Target, an acyl-[acyl-carrier-protein] thioesterase from Lactobacillaceae: MTASIYSEKHKVPFFFTNKNGEMSLSSVLNLGLLVSENQLNSLKLDGNSMAERGLGWVVTQYHIEVTRMPKVNEEVEIFTQAKSYNKFFCYRDFWIEDEAGNELVRINSIWVLIDLKERSVIKVTADVVEPLGSVELKGMEKFPRVKKTDFTDNRREIHIGYYNIDINQHVNNAYYFDWALDNLDIEFLSQHQIKTVDIKYENELVYGDTPESFVKIEDGEELTTYHRIQTEENRNADLKITWQ

Starting binder, a nanobody (VHH): QVQLVESGGGSVQAGGSLRLSCAASGRTDDIIINAWFRQAPGKERENVAVILVSNGLTYYAESVKGRFTISRDNAKNTVYLQMNSLKPEDTAVYYCAATLDDGDDPTDDEMNWYWGQGTQVTVSS

Structure prediction before any mutation:
């Protein structure tokens, strides 16, 4: 049996798009999460239902492949699937298709379930995977490495404001993409399109933290940028982005 | 591809403490989970504690909760198990384990664990 696929049709609103009329990476992620939350809500596995049980979902990693970003006013269909799981990890895919059925963006993600009171990992239980038809793995889904990179220059301070904090009292993970990308100048961002993104989330950011964004550009056979978001005490995320 | 070397085992009286260390070498940047397992004579190997490398979240078996603490020094690629209030029932060979993010084919373990050689812990009453 394969895991259930859930989808919704959406028209891309202008406030999801950048100066070029294309969806931002953060908006693509947030739209995907909206769709998965709607699937889970019908099963009482959504964030609020899980919180009533003292449980929460925490994302650890995204891998994103972009053929092209959806455009303002474009009609798209967003799909999601709780694809597979093992003892500690749940794997969820998202993808976006245009009206012709061409895949525009694909997102692979890794999640853990936590006990909110103890802030400890919970082993995956049947009640969170069986309703979704998720397939048990004996091993791990393969994700590209996000290597630790040494940074020497291109440091920028990040200001965490009131509007960066979501209903869970933590920084919304989608802002990490904006903060990493804003360390590149507007000419770079205007001249290049994202091809792939890999992000590993580490320690959480909270209101009052003063993180910095670091970037390294490698212009080889494939234009690549490496990013880190960290405070003085904690590493918060590492990113690798390839450009087309 | 990753090598794990345990140290810190030994003998201690009930109520005492020991600290186990596990130094990793090789593909240490690819480690996503560190864990400790133990195996008493005639018993199956059991998971004692887990730490997720990326965010530091931990798991403990019920039998050790509140007495054992897993931690990791990322700079040294070393994982620790602080064992307090030791009981004779904690007597076992303790194994350090790791899982990598590129995944290998499964063996006997759902998580494709790489194993250390083990270190003996003996708790006398």
């Amino acid at each position: 049996m394969t895991a259930s696929i859930y989808s919704e049709k959406h028209k891309v609103p202008f406030f999801f798009t950048n100066k070029n009329g294309e969806m931002s990476l953060s908006s693509v992620l947030n739209l995907g999460l909206l769709v998965s939350e709607n699937q889970l809500n019908s099963l009482k596995l959504d964030g609020n239902s899980m919180a009533e049980r003292g449980l929460g979902w925490v994302v650890t990693q995204y891998h994103i492949e972009v053929t092209r970003m959806p455009k303002v006013n474009e009609e798209v269909e967003i799909f999601t699937q709780a694809k597979s799981y093992n003892k500690f990890f749940c794997y969820r895919d998202f993808w976006i298709e245009d009206e012709a059925g061409n895949e525009l963006v694909r997102i692979n993600s890794i999640w853990v379930l936590i006990d909110l009171k103890e802030r400890s990992v919970i082993k995956v239980t049947a009640d969170v995977v069986e309703p979704l038809g998720s397939v048990e793995l004996k091993g791990m889904e393969k994700f590209p490495r996000v290597k630790k990179t040494d940074f020497t220059d291109n440091r920028r301070e990040i200001h965490i404001g009131y509007y960066n904090i979501d209903i869970n009292q933590h920084v919304n993970n989608a802002y990490y993409f904006d903060w990493a990308l804003d360390n590149l100048d507007i000419e770079f961002l205007s001249q290049h399109q994202i091809k792939t993104v890999d992000i590993k989330y580490e320690n959480e950011l909270v209101y009052g933290d003063t993180p910095e964004s670091f970037v390294k550009i490698e212009d080889g056979e494939e234009l690549t940028t490496y990013h880190r978001i960290q405070t003085e005490e904690n590493r918060n995320a590492d990113l690798k982005i390839t450009w087309q | 591809q990753v090598q794990l070397v345990e140290s810190g085992g030994g003998s201690v009286q009930a109520g005492g403490s020991l600290r186990l260390s596990c130094a990793a070498s090789g593909r240490t940047d690819d480690i996503i989970i560190n864990a400790w397992f133990r195996q008493a004579p005639g018993k199956e190997r059991e998971n004692v504690a887990v730490i997720l490398v990326s965010n530091g979240l931990t798991y403990y078996a019920e039998s050790v909760k509140g007495r054992f603490t897993i931690s990791r020094d990322n700079a040294k690629n070393t994982v620790y198990l602080q064992m307090n209030s030791l009981k004779p029932e904690d007597t076992a060979v303790y194994y350090c384990a790791a899982t990598l993010d590129d995944g290998d084919d499964p063996t006997d373990d759902e998580m494709n664990w790489y194993w250390g050689q083990g270190t003996q812990v003996t708790v006398s009453s």

The site combines the target's F88/F89 loop, strand residues including V112 and V121, and a loop running from L137 to K142. Charged target residues such as K87, K123 and R145 also lie within it. Nanobody positions are numbered sequentially, without an antibody numbering scheme. Every structure and effect reported here comes from computational prediction rather than measurement. Each mutant is built on, and compared with, the best design so far, called the baseline.

## Mutant 1: I33S

Binder I33, in CDR1, rests against target F89. I33S likely disfavors complex formation to a large degree. The mutant yields no reliable model of the complex, so its contacts are unknown. A small polar serine probably cannot replace the hydrocarbon surface that isoleucine offers the aromatic ring.

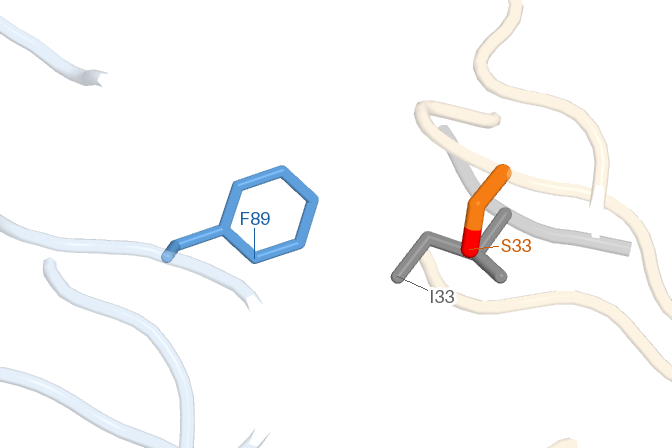
I33S near target F89, with the old side chain in gray, the new one in orange and the target in blue. The close-ups each come from a single predicted structure, whose polar contacts are dashed; a bond that most other predictions lack is treated as absent in the text.

## Mutant 2: L57H

Binder L57, in CDR2, lies against target V121. Grafting L57H onto the baseline is predicted to loosen its grip on the target sharply. Again, the binder cannot be placed with confidence. A flat, polar imidazole may be a poor substitute for a flexible aliphatic side chain beside valine.

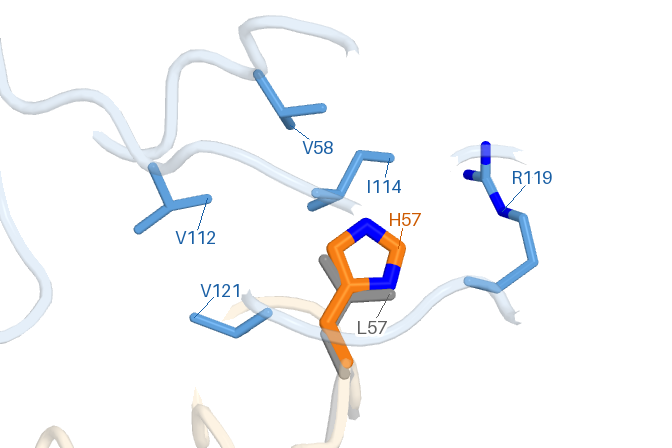
L57H with target V58, V112, I114, R119 and V121.

## Mutant 3: L52Y

Binder L52, in CDR2, touches target F89, V112 and V121. In predicted binding, the L52Y variant is impaired. Tyrosine keeps those partners and adds a hydrogen bond to the backbone of target F88, while binder M111 replaces Y59 against the F88 side chain. The larger ring may disturb the local fit more than the hydrogen bond repays.

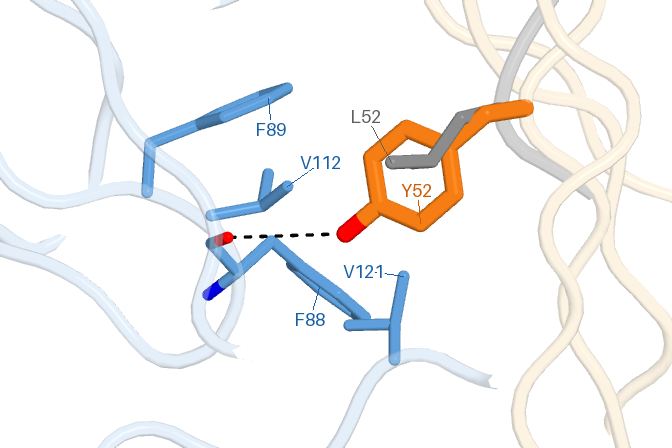
L52Y with target F88, F89, V112 and V121.

## Mutant 4: Y59G/N112E

Binder Y59, in CDR2, contacts target F88 and K123 and hydrogen-bonds to the latter, while binder N112, in CDR3, only grazes target K138, G139 and M140. Y59G/N112E likely disfavors complex formation. G59 merely brushes target V121, E112 finds no lasting partner, and the salt bridge from binder K65 to target E118 disappears. Removing the tyrosine side chain is a plausible cause, but the two substitutions are not separated.

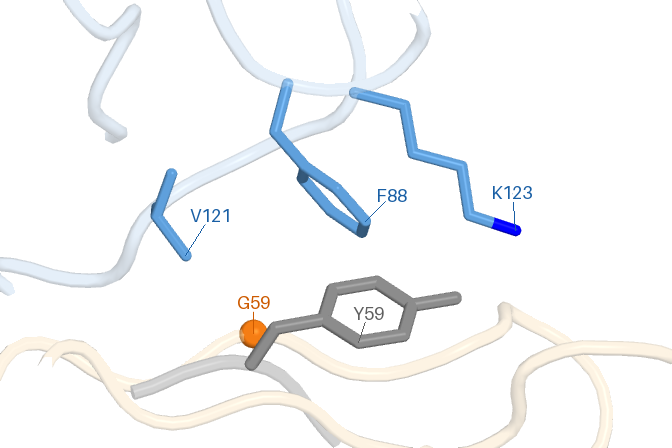
Y59G with target F88, V121 and K123.

## Mutant 5: I32V/E110D

Binder I32, in CDR1, contacts target F89 and M140, and binder E110, in CDR3, skims target K87, K138 and G139. Adding I32V/E110D to the baseline improves its predicted grip, and the pair is carried forward as the new baseline.

V32 keeps only the M140 contact. D110 settles against target K87 and forms a salt bridge with it, and binder M111 gains contact with target F88. The shorter acid may hold its carboxylate better placed for the lysine, although the gain belongs to the pair.

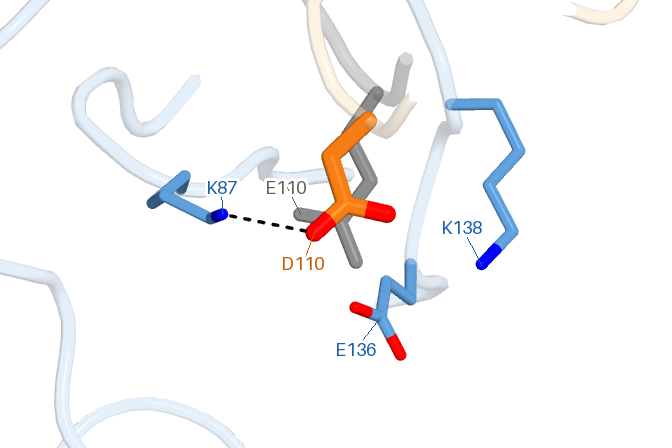
E110D with target K87, E136 and K138.

## Mutant 6: D29P/D109W

In the current baseline, binder D29 of CDR1 forms a salt bridge with target R145, and D109 of CDR3 lightly touches target K138. The D29P/D109W variant is expected to bind less well. Neither new residue holds a consistent contact. Binder D110 trades its interactions with target K87 for contact with K138, and binder Y59 loses its hydrogen bond to target K123. The lost charge pairs could explain the decline, with either substitution contributing.

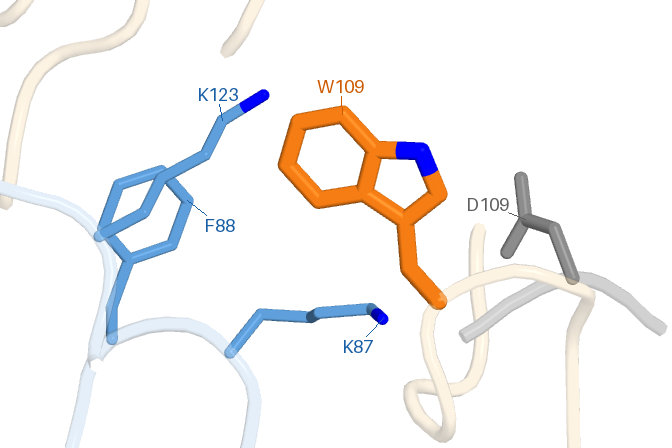
D109W with target K87, F88 and K123, the old binder superimposed on the new pose.

## Mutant 7: L52F

Binder L52 still sits against target F89, V112 and V121. L52F likely disfavors complex formation. Phenylalanine keeps F89 and V121 but not V112, and the binder shifts. Binder I33 leaves target F89, V50 leaves F88, and the Y59 hydrogen bond to K123 breaks, despite new contacts from binder D105 to target K87 and from P106 to F88. As with tyrosine, an aromatic ring seems to fit this spot less well than leucine.

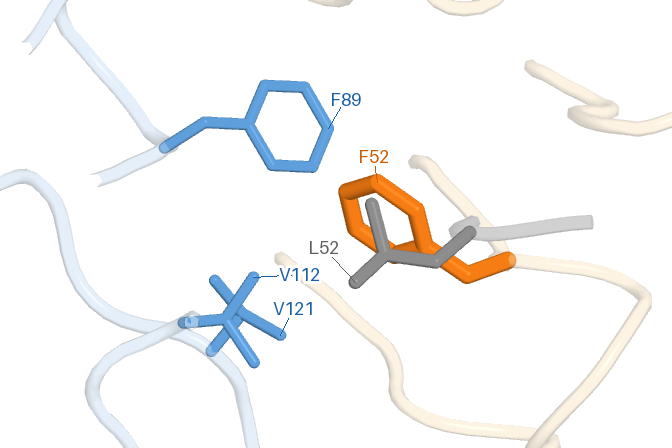
L52F with target F89, V112 and V121.

## Mutant 8: I33E

Binder I33 contacts both target F88 and F89 in this baseline. Introducing I33E greatly loosens the modelled grip on the target. Glutamate hardly reaches either ring, and packing is also lost between binder L52 and target V112, T99 and M140, and D110 and K87. Together with the serine result, this suggests that position 33 needs a hydrophobic side chain and helps to seat its neighbors.

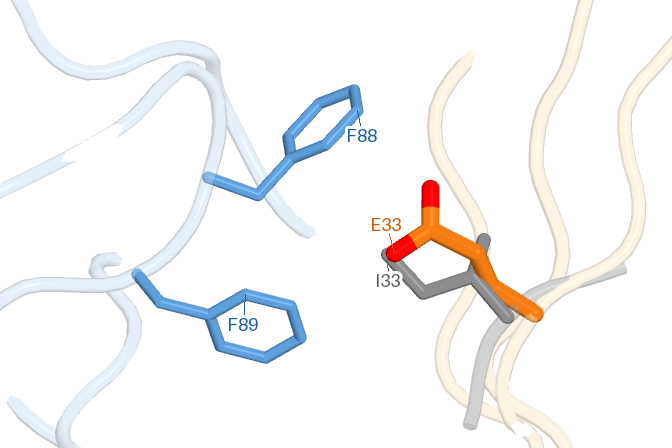
I33E with target F88 and F89.

## Mutant 9: L52R/D109Q

Binder L52 bridges target F89, V112 and V121, whereas D109 makes only glancing contact with target K138. By prediction, the L52R/D109Q variant is a poorer binder. R52 retains only F89, Q109 has no stable partner, and the pose changes.

New contacts appear, including a salt bridge from binder K65 to target D115. However, binder D30 loses its salt bridge to target R145, and I33 and V50 come away from the target's phenylalanines. A long, charged arginine probably suits this nonpolar patch poorly, though D109Q may share responsibility.

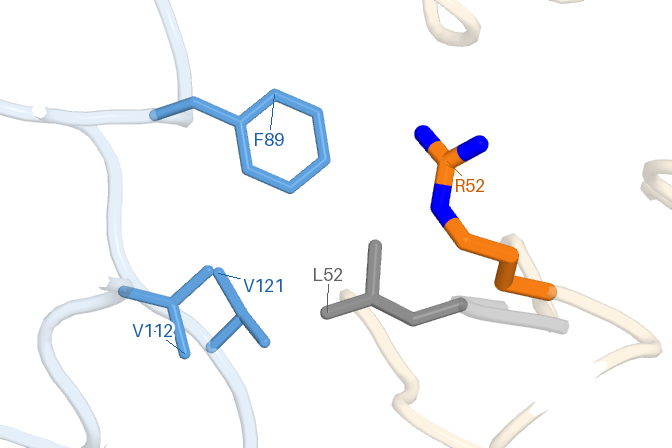
L52R with target F89, V112 and V121.

## Mutant 10: D105A

Binder D105, in CDR3, has no persistent contact with the target in the baseline. D105A likely favors complex formation strongly, and it joins I32V/E110D in the new baseline. Alanine makes no persistent contact either. Elsewhere, binder N112 closes onto target G139, and Y59 loses contact with target F88.

These small changes do not explain so large a gain. One possibility is that removing a charge from the very acidic CDR3 lets the loop adopt a more suitable shape.

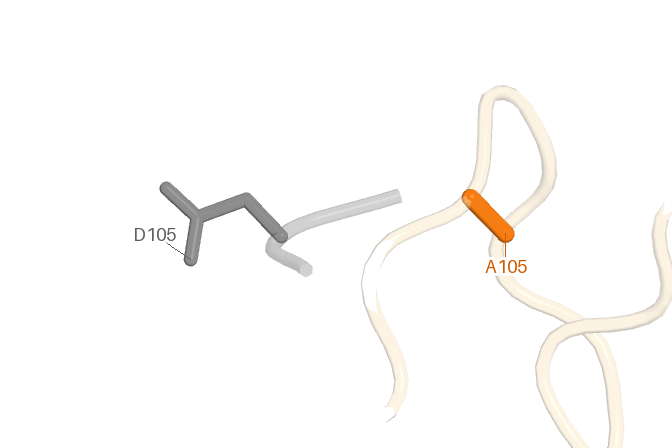
D105A, with the old binder superimposed on the new pose and no target residue near enough to draw.

## Mutant 11: L52I/D110S

Binder L52 contacts target F89, V112 and V121. Binder D110 lies against target K87, forms a salt bridge with it, and shares a backbone hydrogen bond with target G139. Grafting L52I/D110S onto the baseline weakens its predicted hold.

I52 reaches only F89, and S110 keeps only the backbone bond, while binder I33 gains target F88. Isoleucine branches closer to the backbone than leucine and may therefore miss the valines, and serine cannot pair its charge with lysine, since it has none. Either change could account for the loss.

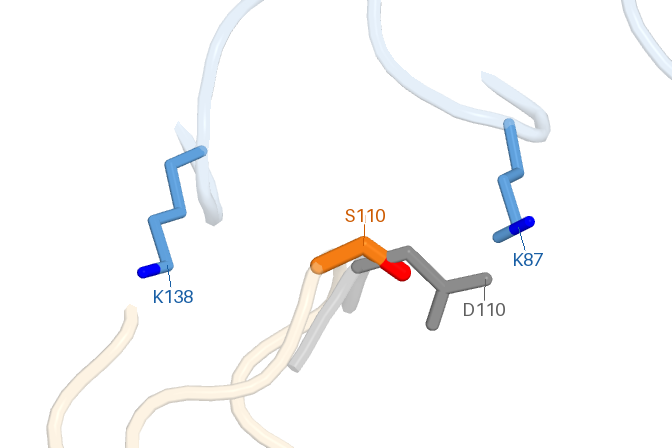
D110S with target K87 and K138.

## Mutant 12: G103F

Binder G103, in CDR3, just brushes target M140. Computed binding is impaired in the G103F variant. The new ring only skims target K138, G139 and M140, and binder I33 gains contact with target F88. The contacts offer no clear explanation, although the loop may depend on glycine's backbone freedom.

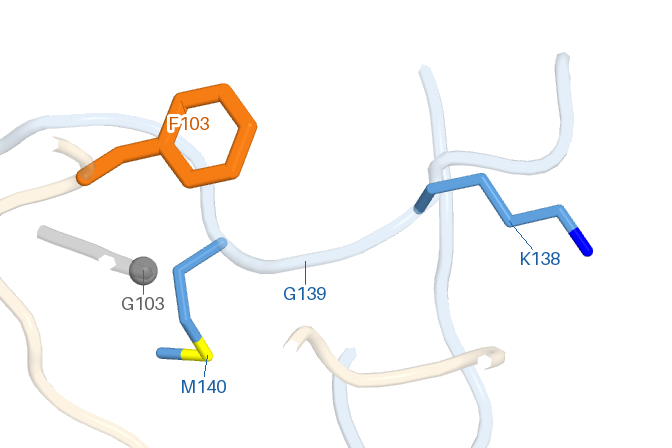
G103F with target K138, G139 and M140.

## Mutant 13: M111F/N112T

In CDR3, binder M111 lies along target N86, K87 and F88, and binder N112 rests on target G139. M111F/N112T likely disfavors complex formation by a wide margin. F111 keeps N86 and K87 but loses F88, and T112 only grazes K138 and G139. The backbone hydrogen bond from binder D110 to target G139 also disappears. A rigid ring next to a β-branched residue may distort this segment, but their individual effects are unresolved.

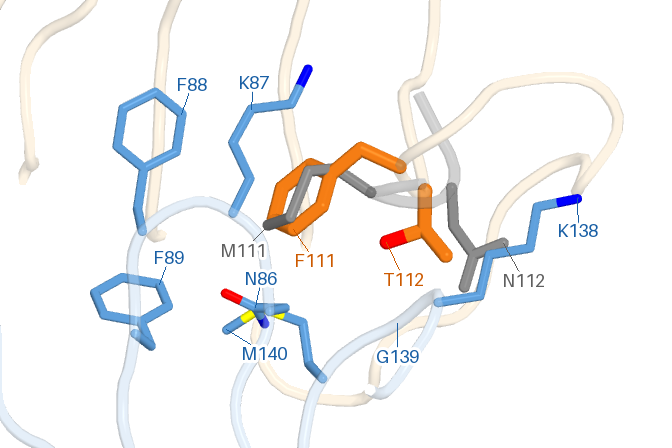
M111F/N112T with target N86, K87, F88, F89, K138, G139 and M140.

## Mutant 14: L57F/Y59E

Binder L57 contacts target V121, and binder Y59 contacts target K123. Placing L57F/Y59E on the baseline is predicted to loosen its grip severely. F57 spreads over target F88, V121, I122 and K123, and E59 forms salt bridges with target K87 and K123.

The binder moves, however. Its I33 exchanges target F89 for F88, its L52 leaves target V121, and its T58 loses a backbone hydrogen bond to V121. The attractive new contacts seem to come at the expense of the original CDR2 alignment, and neither substitution can be singled out.

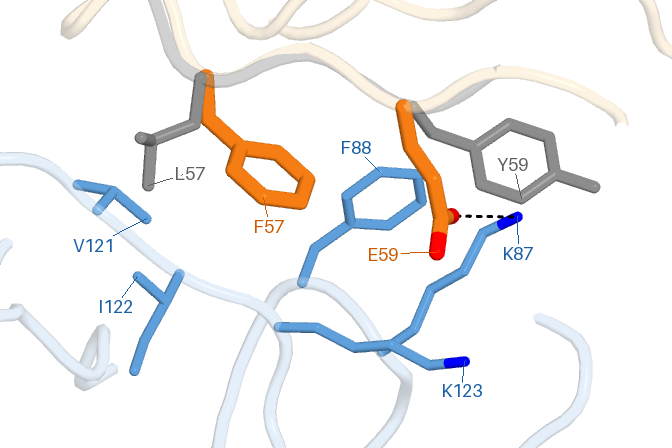
L57F/Y59E with target K87, F88, V121, I122 and K123, the old binder superimposed on the new pose.

## Mutant 15: D110S

Binder D110 pairs with target K87 through its side chain and with target G139 through its backbone. With D110S alone, predicted binding is impaired. Serine preserves the backbone bond and still touches K87, but the salt bridge is gone, which points to the negative charge as the useful feature. Because D110S is unfavorable by itself, the result for mutant 11 cannot be assigned to L52I.

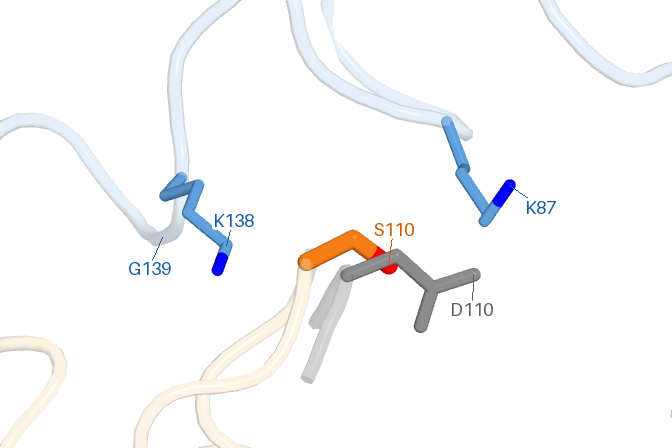
D110S with target K87, K138 and G139.

## Final design and site preferences

The best design overall is mutant 10, which carries I32V/D105A/E110D and is predicted to bind far better than the starting nanobody.

Final sequence: QVQLVESGGGSVQAGGSLRLSCAASGRTDDIVINAWFRQAPGKERENVAVILVSNGLTYYAESVKGRFTISRDNAKNTVYLQMNSLKPEDTAVYYCAATLDDGDAPTDDDMNWYWGQGTQVTVSS

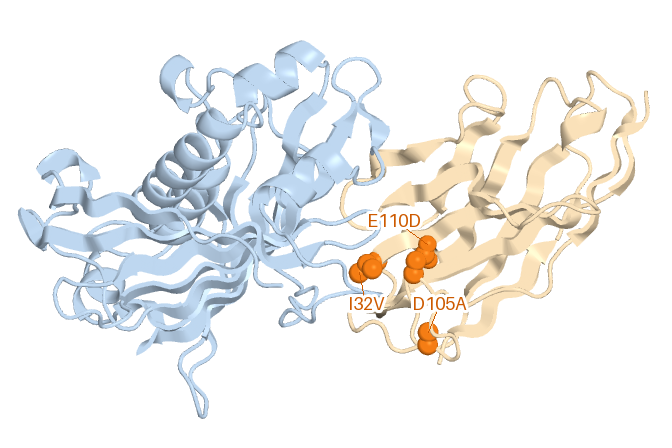
The whole final complex, with the target in pale blue, the binder in pale orange and the side chains that differ from the start as orange spheres.

The predictions favor an aliphatic core against the target's F88, F89, V112 and V121. Binder I33 supplies hydrophobic surface for F89, L52 spans F89 and both valines, and L57 covers V121 beside the backbone hydrogen bond from binder T58. In CDR3, they favor aspartate at 110 for target K87, the flexible M111 and its neighbor N112 against target F88 and G139, glycine at 103, and alanine over aspartate at 105. Around the edges, the confidently modelled final complex has binder V32 on target M140 and Y59 on K123, with salt bridges from binder D30, K65 and D108 to target R145, E118 and K138, respectively.

The predictions argue against polar or charged residues at binder position 33, aromatic rings at 52, histidine at 57, and loss of the charge at 110. Evidence against changing Y59, M111 or N112 is less direct because it comes from double mutants. Overall, they favor preserving the hydrophobic fit and backbone hydrogen bonds over adding bulk or contacts that shift the binder.